Scientist: The starting design is a 79-residue minibinder against a DUF5678 domain-containing protein from a Cloacimonadota bacterium.

Target: MEPSCEKFLRSIEDTKWVIQNLDSIKKKFKGKFIAVLNRKVIAHHKNIESLMSEVESKFPDDVEFITTEFIGLKEIKVIL

Starting binder: DDDDEEMSKKELMKSLLLNIIYDVLKQIRILFKILAPIYKKSSKDDEEEEELIEILELAKEHFVNKVEIQIKTMKIQLN

The predicted pose of the binder on its target:
Amino acid sequence: MEPSCEKFLRSIEDTKWVIQNLDSIKKKFKGKFIAVLNRKVIAHHKNIESLMSEVESKFPDDVEFITTEFIGLKEIKVIL
Amino acid sequence: DDDDEEMSKKELMKSLLLNIIYDVLKQIRILFKILAPIYKKSSKDDEEEEELIEILELAKEHFVNKVEIQIKTMKIQLN
Repeated sequence: MEPSCEKFLRSIEDTKWVIQNLDSIKKKFKGKFIAVLNRKVIAHHKNIESLMSEVESKFPDDVEFITTEFIGLKEIKVIL
Repeated sequence: DDDDEEMSKKELMKSLLLNIIYDVLKQIRILFKILAPIYKKSSKDDEEEEELIEILELAKEHFVNKVEIQIKTMKIQLN
């Protein structure tokens, strides 16, 4: 499998990890944007521009494979 | 300080919209990187083609789900 395909599949798993662990993540990062790699939060900021700047600095060639999510201030019941 | 609810919602909406834009740009870059090796190869391996098609189907599903979640997030967070 091509390396980019492997990185993409991993980014899908990181998105699933966020959803599966949302309760724990909300306790720490409520109201923030987070970046996730390999099932770990590697950066967080209140605004997306700062988050993306940090991610681009850390992973200049692989930014697109880093999962980013906004962790809501309000409960997301409907998405269930 | 003297933030009202309308101005706070406006700033949050701007941030969430920009997040969608960043994600769309990522999706385009991902597709480029997945597809670029195919255009550079003269290979006609059927197994590689089937694997690529499967990855593209996953990409379609994943990208659609990301946008749907982001739209739902905007609706919830701005109300």

How does it sit?

Colleague: All structures and binding effects here are computed predictions, not measurements. The binder's first helix runs across target F70, F33, I48 and M52 toward E64 and F65. Its second covers target F8 and I12 and returns past T68 and E69 to F70.

Scientist: The first round changes the binder with L16→D, L58→I and K66→F. What do those residues touch?

Colleague: L16 rests on target F33 and F70, L58 grazes target L9, and K66 hydrogen-bonds to the target's T68 backbone and salt-bridges its E69. The variant ranks far worse, with no reliable pose. Placing a charge against aromatic rings and removing a salt bridge could both hurt.

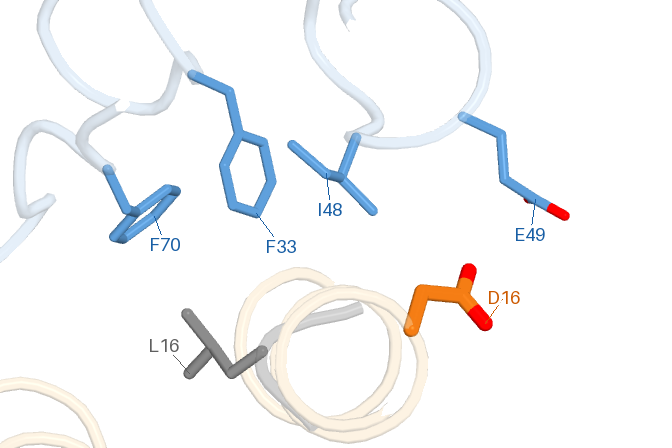
L16→D, overlaid on the earlier pose near target F33, I48, E49 and F70, with the old side chain gray, the new orange and target residues blue. Each close-up shows one of several predicted models, with close polar atoms joined by dashes; the text counts only contacts that most of the models share.

Scientist: What about L12→I, F63→Y and K66→Q?

Colleague: L12 meets target F70, F63 meets target F8, and K66 pairs with target E69. The set is computed to be strongly unfavorable. The binder shifts: I12 moves to target K74 and I76, Y63 has no stable partner, and Q66 only hydrogen-bonds to target E69. Lost aromatic packing and charge pairing may both contribute.

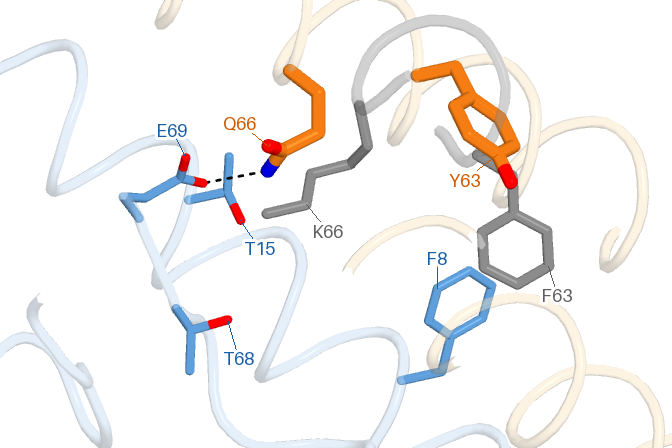
K66→Q and F63→Y beside target F8, T15, T68 and E69.

Scientist: And Y22→N, K26→Q and K66→L?

Colleague: Y22 covers target I48 and M52, K26 hydrogen-bonds to target T68 and the I66 backbone, and K66 holds target T68 and E69. By the model, binding is far less likely. No convincing pose emerges, perhaps because hydrophobic cover and polar anchors go together.

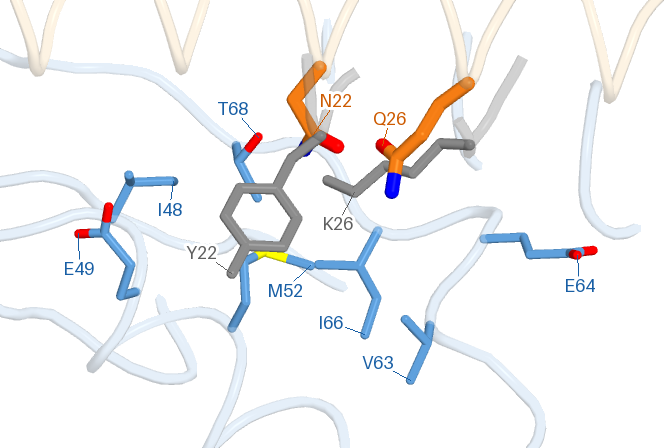
K26→Q and Y22→N near target I48, M52, E64, I66 and T68.

Scientist: How do L18→F, F63→L and Q77→E fare?

Colleague: The old residues lie against target I48 and E49, F8, and F70, respectively. This ranks much worse, and its placement is uncertain. Reshaped hydrophobic side chains or the added charge might be responsible.

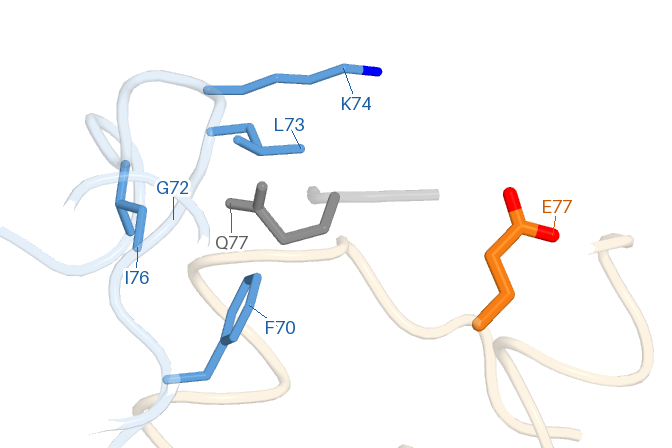
Q77→E, overlaid on the earlier pose near target F70, G72, L73, K74 and I76.

Scientist: What of S15→T, L16→V, E51→Q and L58→G?

Colleague: S15 and L16 share target F33, with L16 also on target F70, while E51 and L58 brush target M1 and L9. The computed effect is very unfavorable, leaving no dependable pose. Glycine and beta-branched residues tend to suit helices poorly, which may matter here.

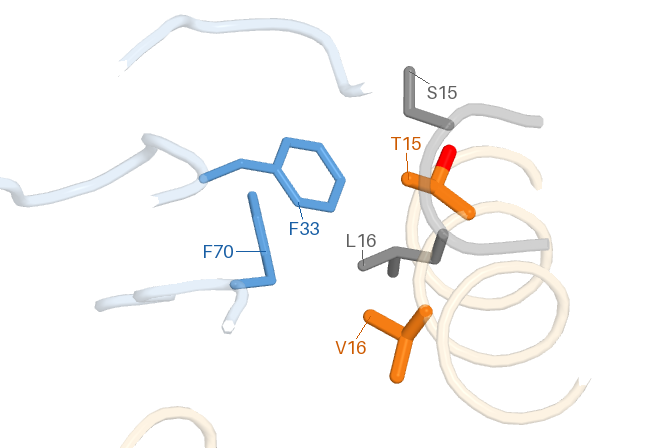
S15→T and L16→V beside target F33 and F70.

Scientist: Next come I30→M, K66→H, I76→D and L78→Y.

Colleague: I30 sits among target F8, E64 and F65, K66 pairs with target E69, binder I76 meets target I76, and L78 has no regular partner. The result ranks worse. M30 keeps the same neighbors and Y78 stays free. H66 hydrogen-bonds without a salt bridge, and D76 only skims target K74, so lost charge pairing and hydrophobic contact are plausible causes.

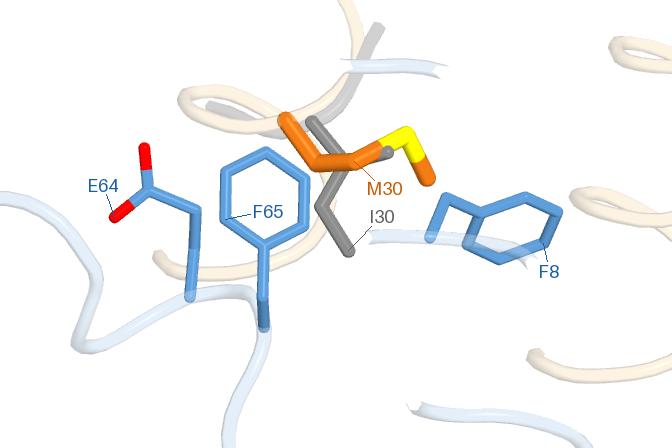
I30→M among target F8, E64 and F65.

Scientist: And I30→F, I34→L and A59→T?

Colleague: All three touch target F8; I30 also meets target E64 and F65, and I34 target C5. The model makes this variant less likely to bind. F30 and T59 stay on target F8, but L34 hardly reaches target C5, and binder F63 loses its contact. Extra bulk may crowd this patch.

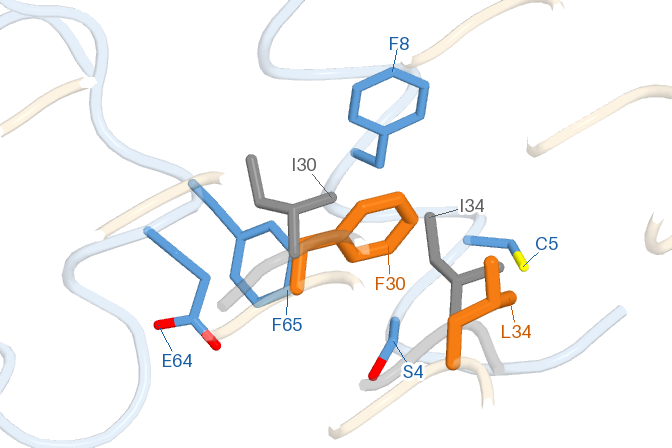
I30→F and I34→L near target S4, C5, F8, E64 and F65.

Scientist: What happens with D4→G, S15→Q, N19→H and I76→V?

Colleague: D4 has no lasting contact, S15 touches target F33, N19 target F33 and I48, and binder I76 target I76. This ranks better and becomes the parent sequence. Q15 hydrogen-bonds to the target's I48 backbone, and H19 to both backbone and side chain of target T68. V76 adds target K74, while G4 grazes target K46. The new hydrogen bonds probably help, though no substitution is isolated.

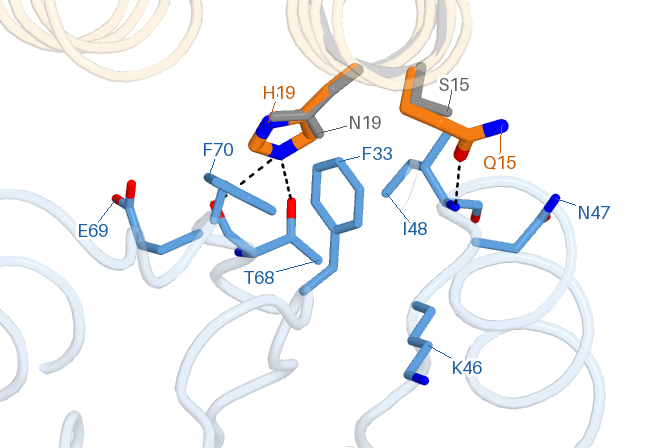
N19→H and S15→Q near target F33, N47, I48, T68 and E69.

Scientist: From that parent, what do Q15→N, H19→F and E47→K do?

Colleague: Q15 and H19 make the bonds just described, and E47 has no steady partner. The combination is computed to be highly unfavorable. N15 retains the backbone bond and K47 stays free. F19 keeps histidine's neighbors but cannot hydrogen-bond, so it may leave the polar groups of target T68 covered and unsatisfied.

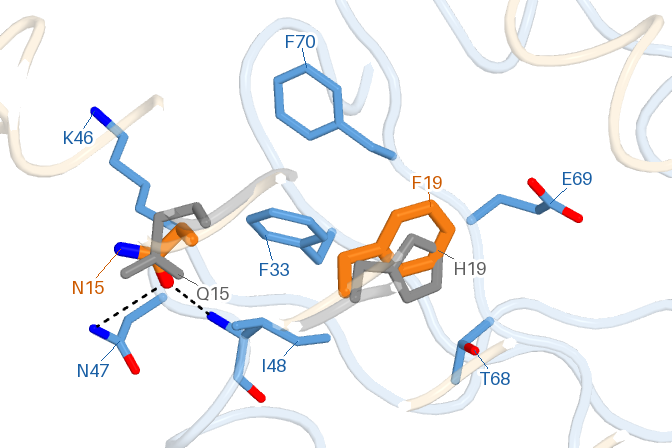
H19→F and Q15→N near target F33, N47, I48, T68 and E69.

Scientist: Suppose H19→F comes with K26→M, R29→K and V76→I?

Colleague: H19 and K26 both bond to target T68, R29 pairs with target E64, and V76 touches target K74 and I76. It ranks far worse. In a shifted pose, K29 keeps the salt bridge and binder I76 meets target V78. F19 and M26 offer only packing, again suggesting that target T68 prefers polar neighbors.

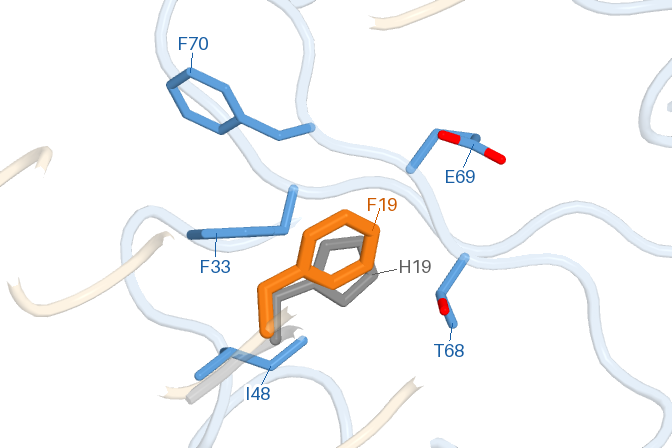
H19→F beside target F33, I48, T68, E69 and F70.

Scientist: How about D1→S, Y22→N, K33→Y and Q77→E?

Colleague: D1 is free, Y22 covers target I48, E49 and M52, K33 salt-bridges target E64, and Q77 bonds to the target backbone at L73 and K74. Binding becomes much less likely, by the model. The binder moves, N22 and Y33 make only glancing contact, and E77 lies near target E75. Lost packing and charge repulsion are likely contributors.

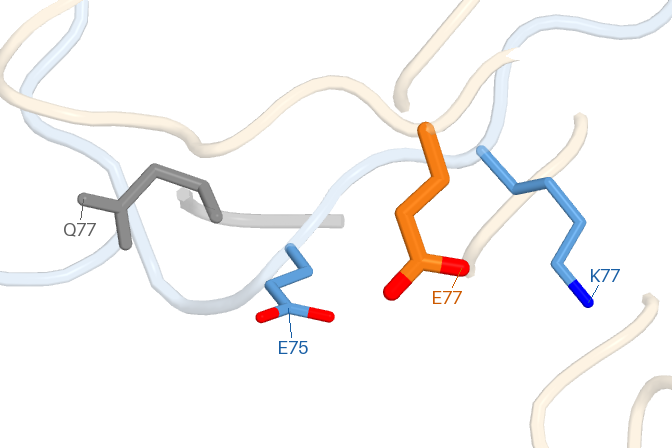
Q77→E near target E75 and K77, with the old binder overlaid on the new pose.

Scientist: And E6→D, R29→Y, E51→K and L58→F?

Colleague: E6 and E51 skim target L73 and M1, R29 pairs with target E64, and L58 rests on target I12. This ranks far worse and cannot be placed reliably. Removing the salt bridge or crowding the target's helix with phenylalanine could explain it.

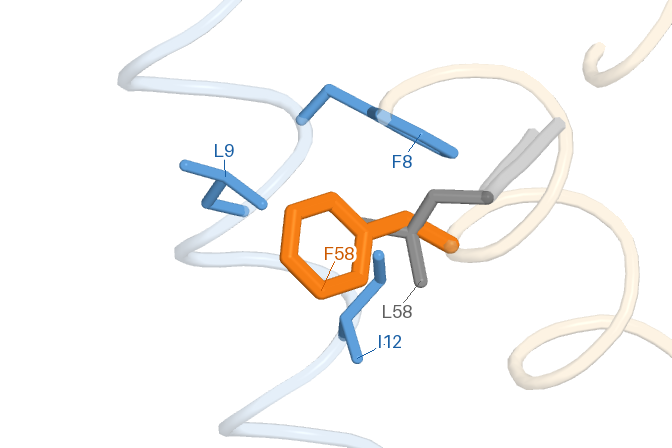
L58→F beside target F8, L9 and I12.

Scientist: What follows from H19→N, D23→N and T73→I?

Colleague: H19 and D23 hydrogen-bond to target T68, and T73 touches target I76. The ranking is essentially unchanged, so the parent sequence stays. Neither asparagine bonds to target T68, while I73 adds target F70. That packing may offset the loss, or those bonds may matter less than they appear to.

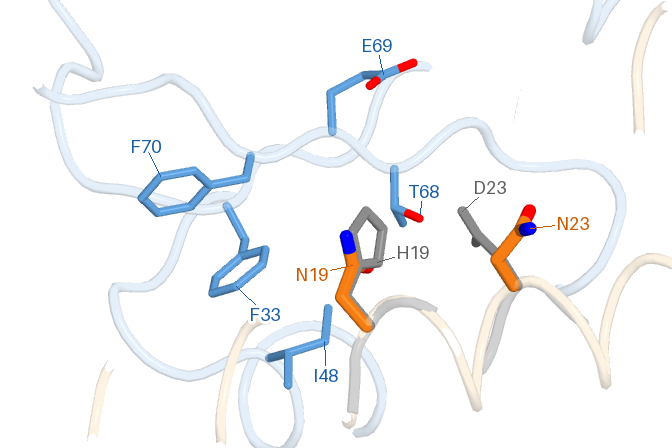
H19→N and D23→N near target F33, I48, T68, E69 and F70.

Scientist: Then K33→V, I55→Q and F63→E?

Colleague: K33 engages target D61, E64 and F65, I55 brushes target C5 and F8, and F63 leans on target F8. The computed outcome is strongly unfavorable. Q55 meets target C5, but V33 scarcely reaches target S4 and E63 holds nothing. Losing a salt bridge and an aromatic contact together is the likely cost.

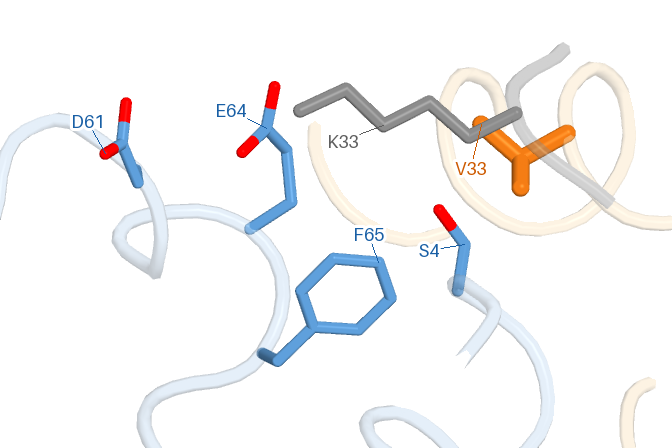
K33→V near target S4, D61, E64 and F65.

Scientist: What about I34→R, I69→T and Q77→S?

Colleague: I34 lies on target C5 and F8, I69 grazes target I19, E69 and V78, and Q77 grips the target's loop around K74. The variant ranks worse. R34 salt-bridges target D62 and E64 as binder K33 loses its own bridge. T69 meets target V78, and S77 loses hold. Arginine may simply displace a neighbor, while serine seems too short for the loop.

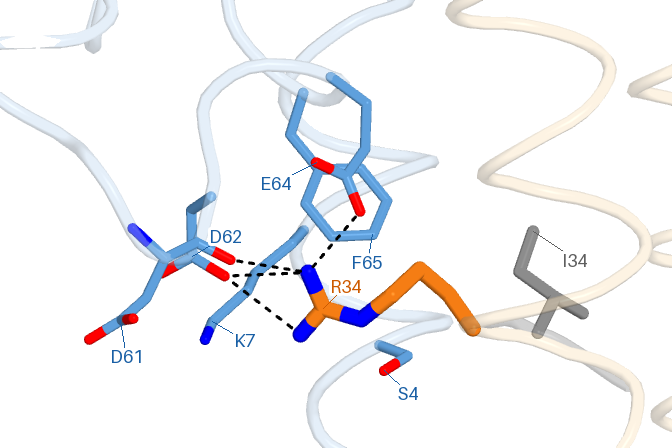
I34→R near target K7, D61, D62, E64 and F65, with the old binder overlaid on the new pose.

Scientist: And P37→I, L52→A and K66→R?

Colleague: P37 touches target E2, L52 has no stable contact, and K66 holds the target's T68 backbone and E69. This is computed to be favorable and becomes the parent sequence. I37 and R66 keep those contacts, and A52 stays free. Binder K41 gains a salt bridge to target E2, although binder E48 nears that same acid and binder K33 loses some contacts. Replacing proline may steady the helix, and arginine preserves the charge, but their shares cannot be separated.

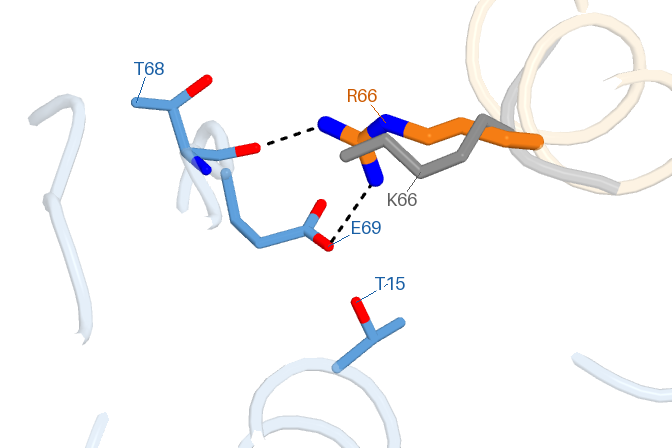
K66→R beside target T15, T68 and E69.

Scientist: Which design is best overall?

Colleague: That one, which ranks far better than the start. It carries D4→G, S15→Q, N19→H, P37→I, L52→A, K66→R and I76→V.

Final binder: DDDGEEMSKKELMKQLLLHIIYDVLKQIRILFKILAIIYKKSSKDDEEEEEAIEILELAKEHFVNRVEIQIKTMKVQLN

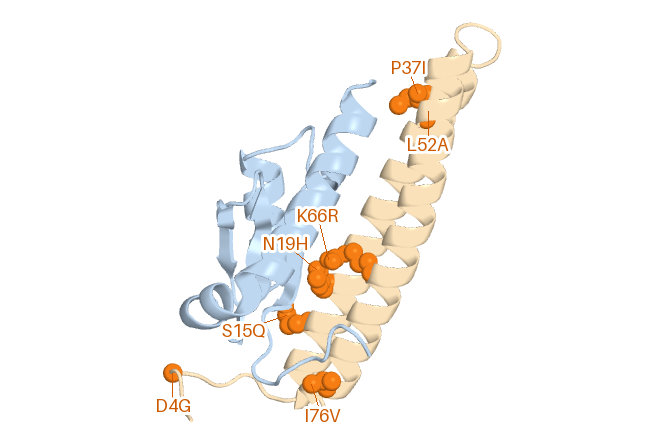
The final complex, with the target pale blue, the binder pale orange and side chains that differ from the start as orange spheres.

Scientist: So what does this target want from a binder?

Colleague: The predictions favor hydrophobic patches around a polar center. Binder L12 and L16 cover target F70, with L16 also on target F33. Binder L18 and Y22 cover target I48, and binder I30, L58, A59 and F63 surround target F8.

They also favor glutamine at binder positions 15 and 77 to reach the target backbone, a polar residue such as histidine at 19 and lysine at 26 beside target T68, and positive charges at 33 and 66 for target E64 and E69. Isoleucine appears to suit binder position 37.

They disfavor acids at binder positions 16, 63 and 77, phenylalanine at 19, asparagine at 22, extra bulk around target F8, and losing the charge at 66. Because the substitutions come in groups, each preference remains an inference.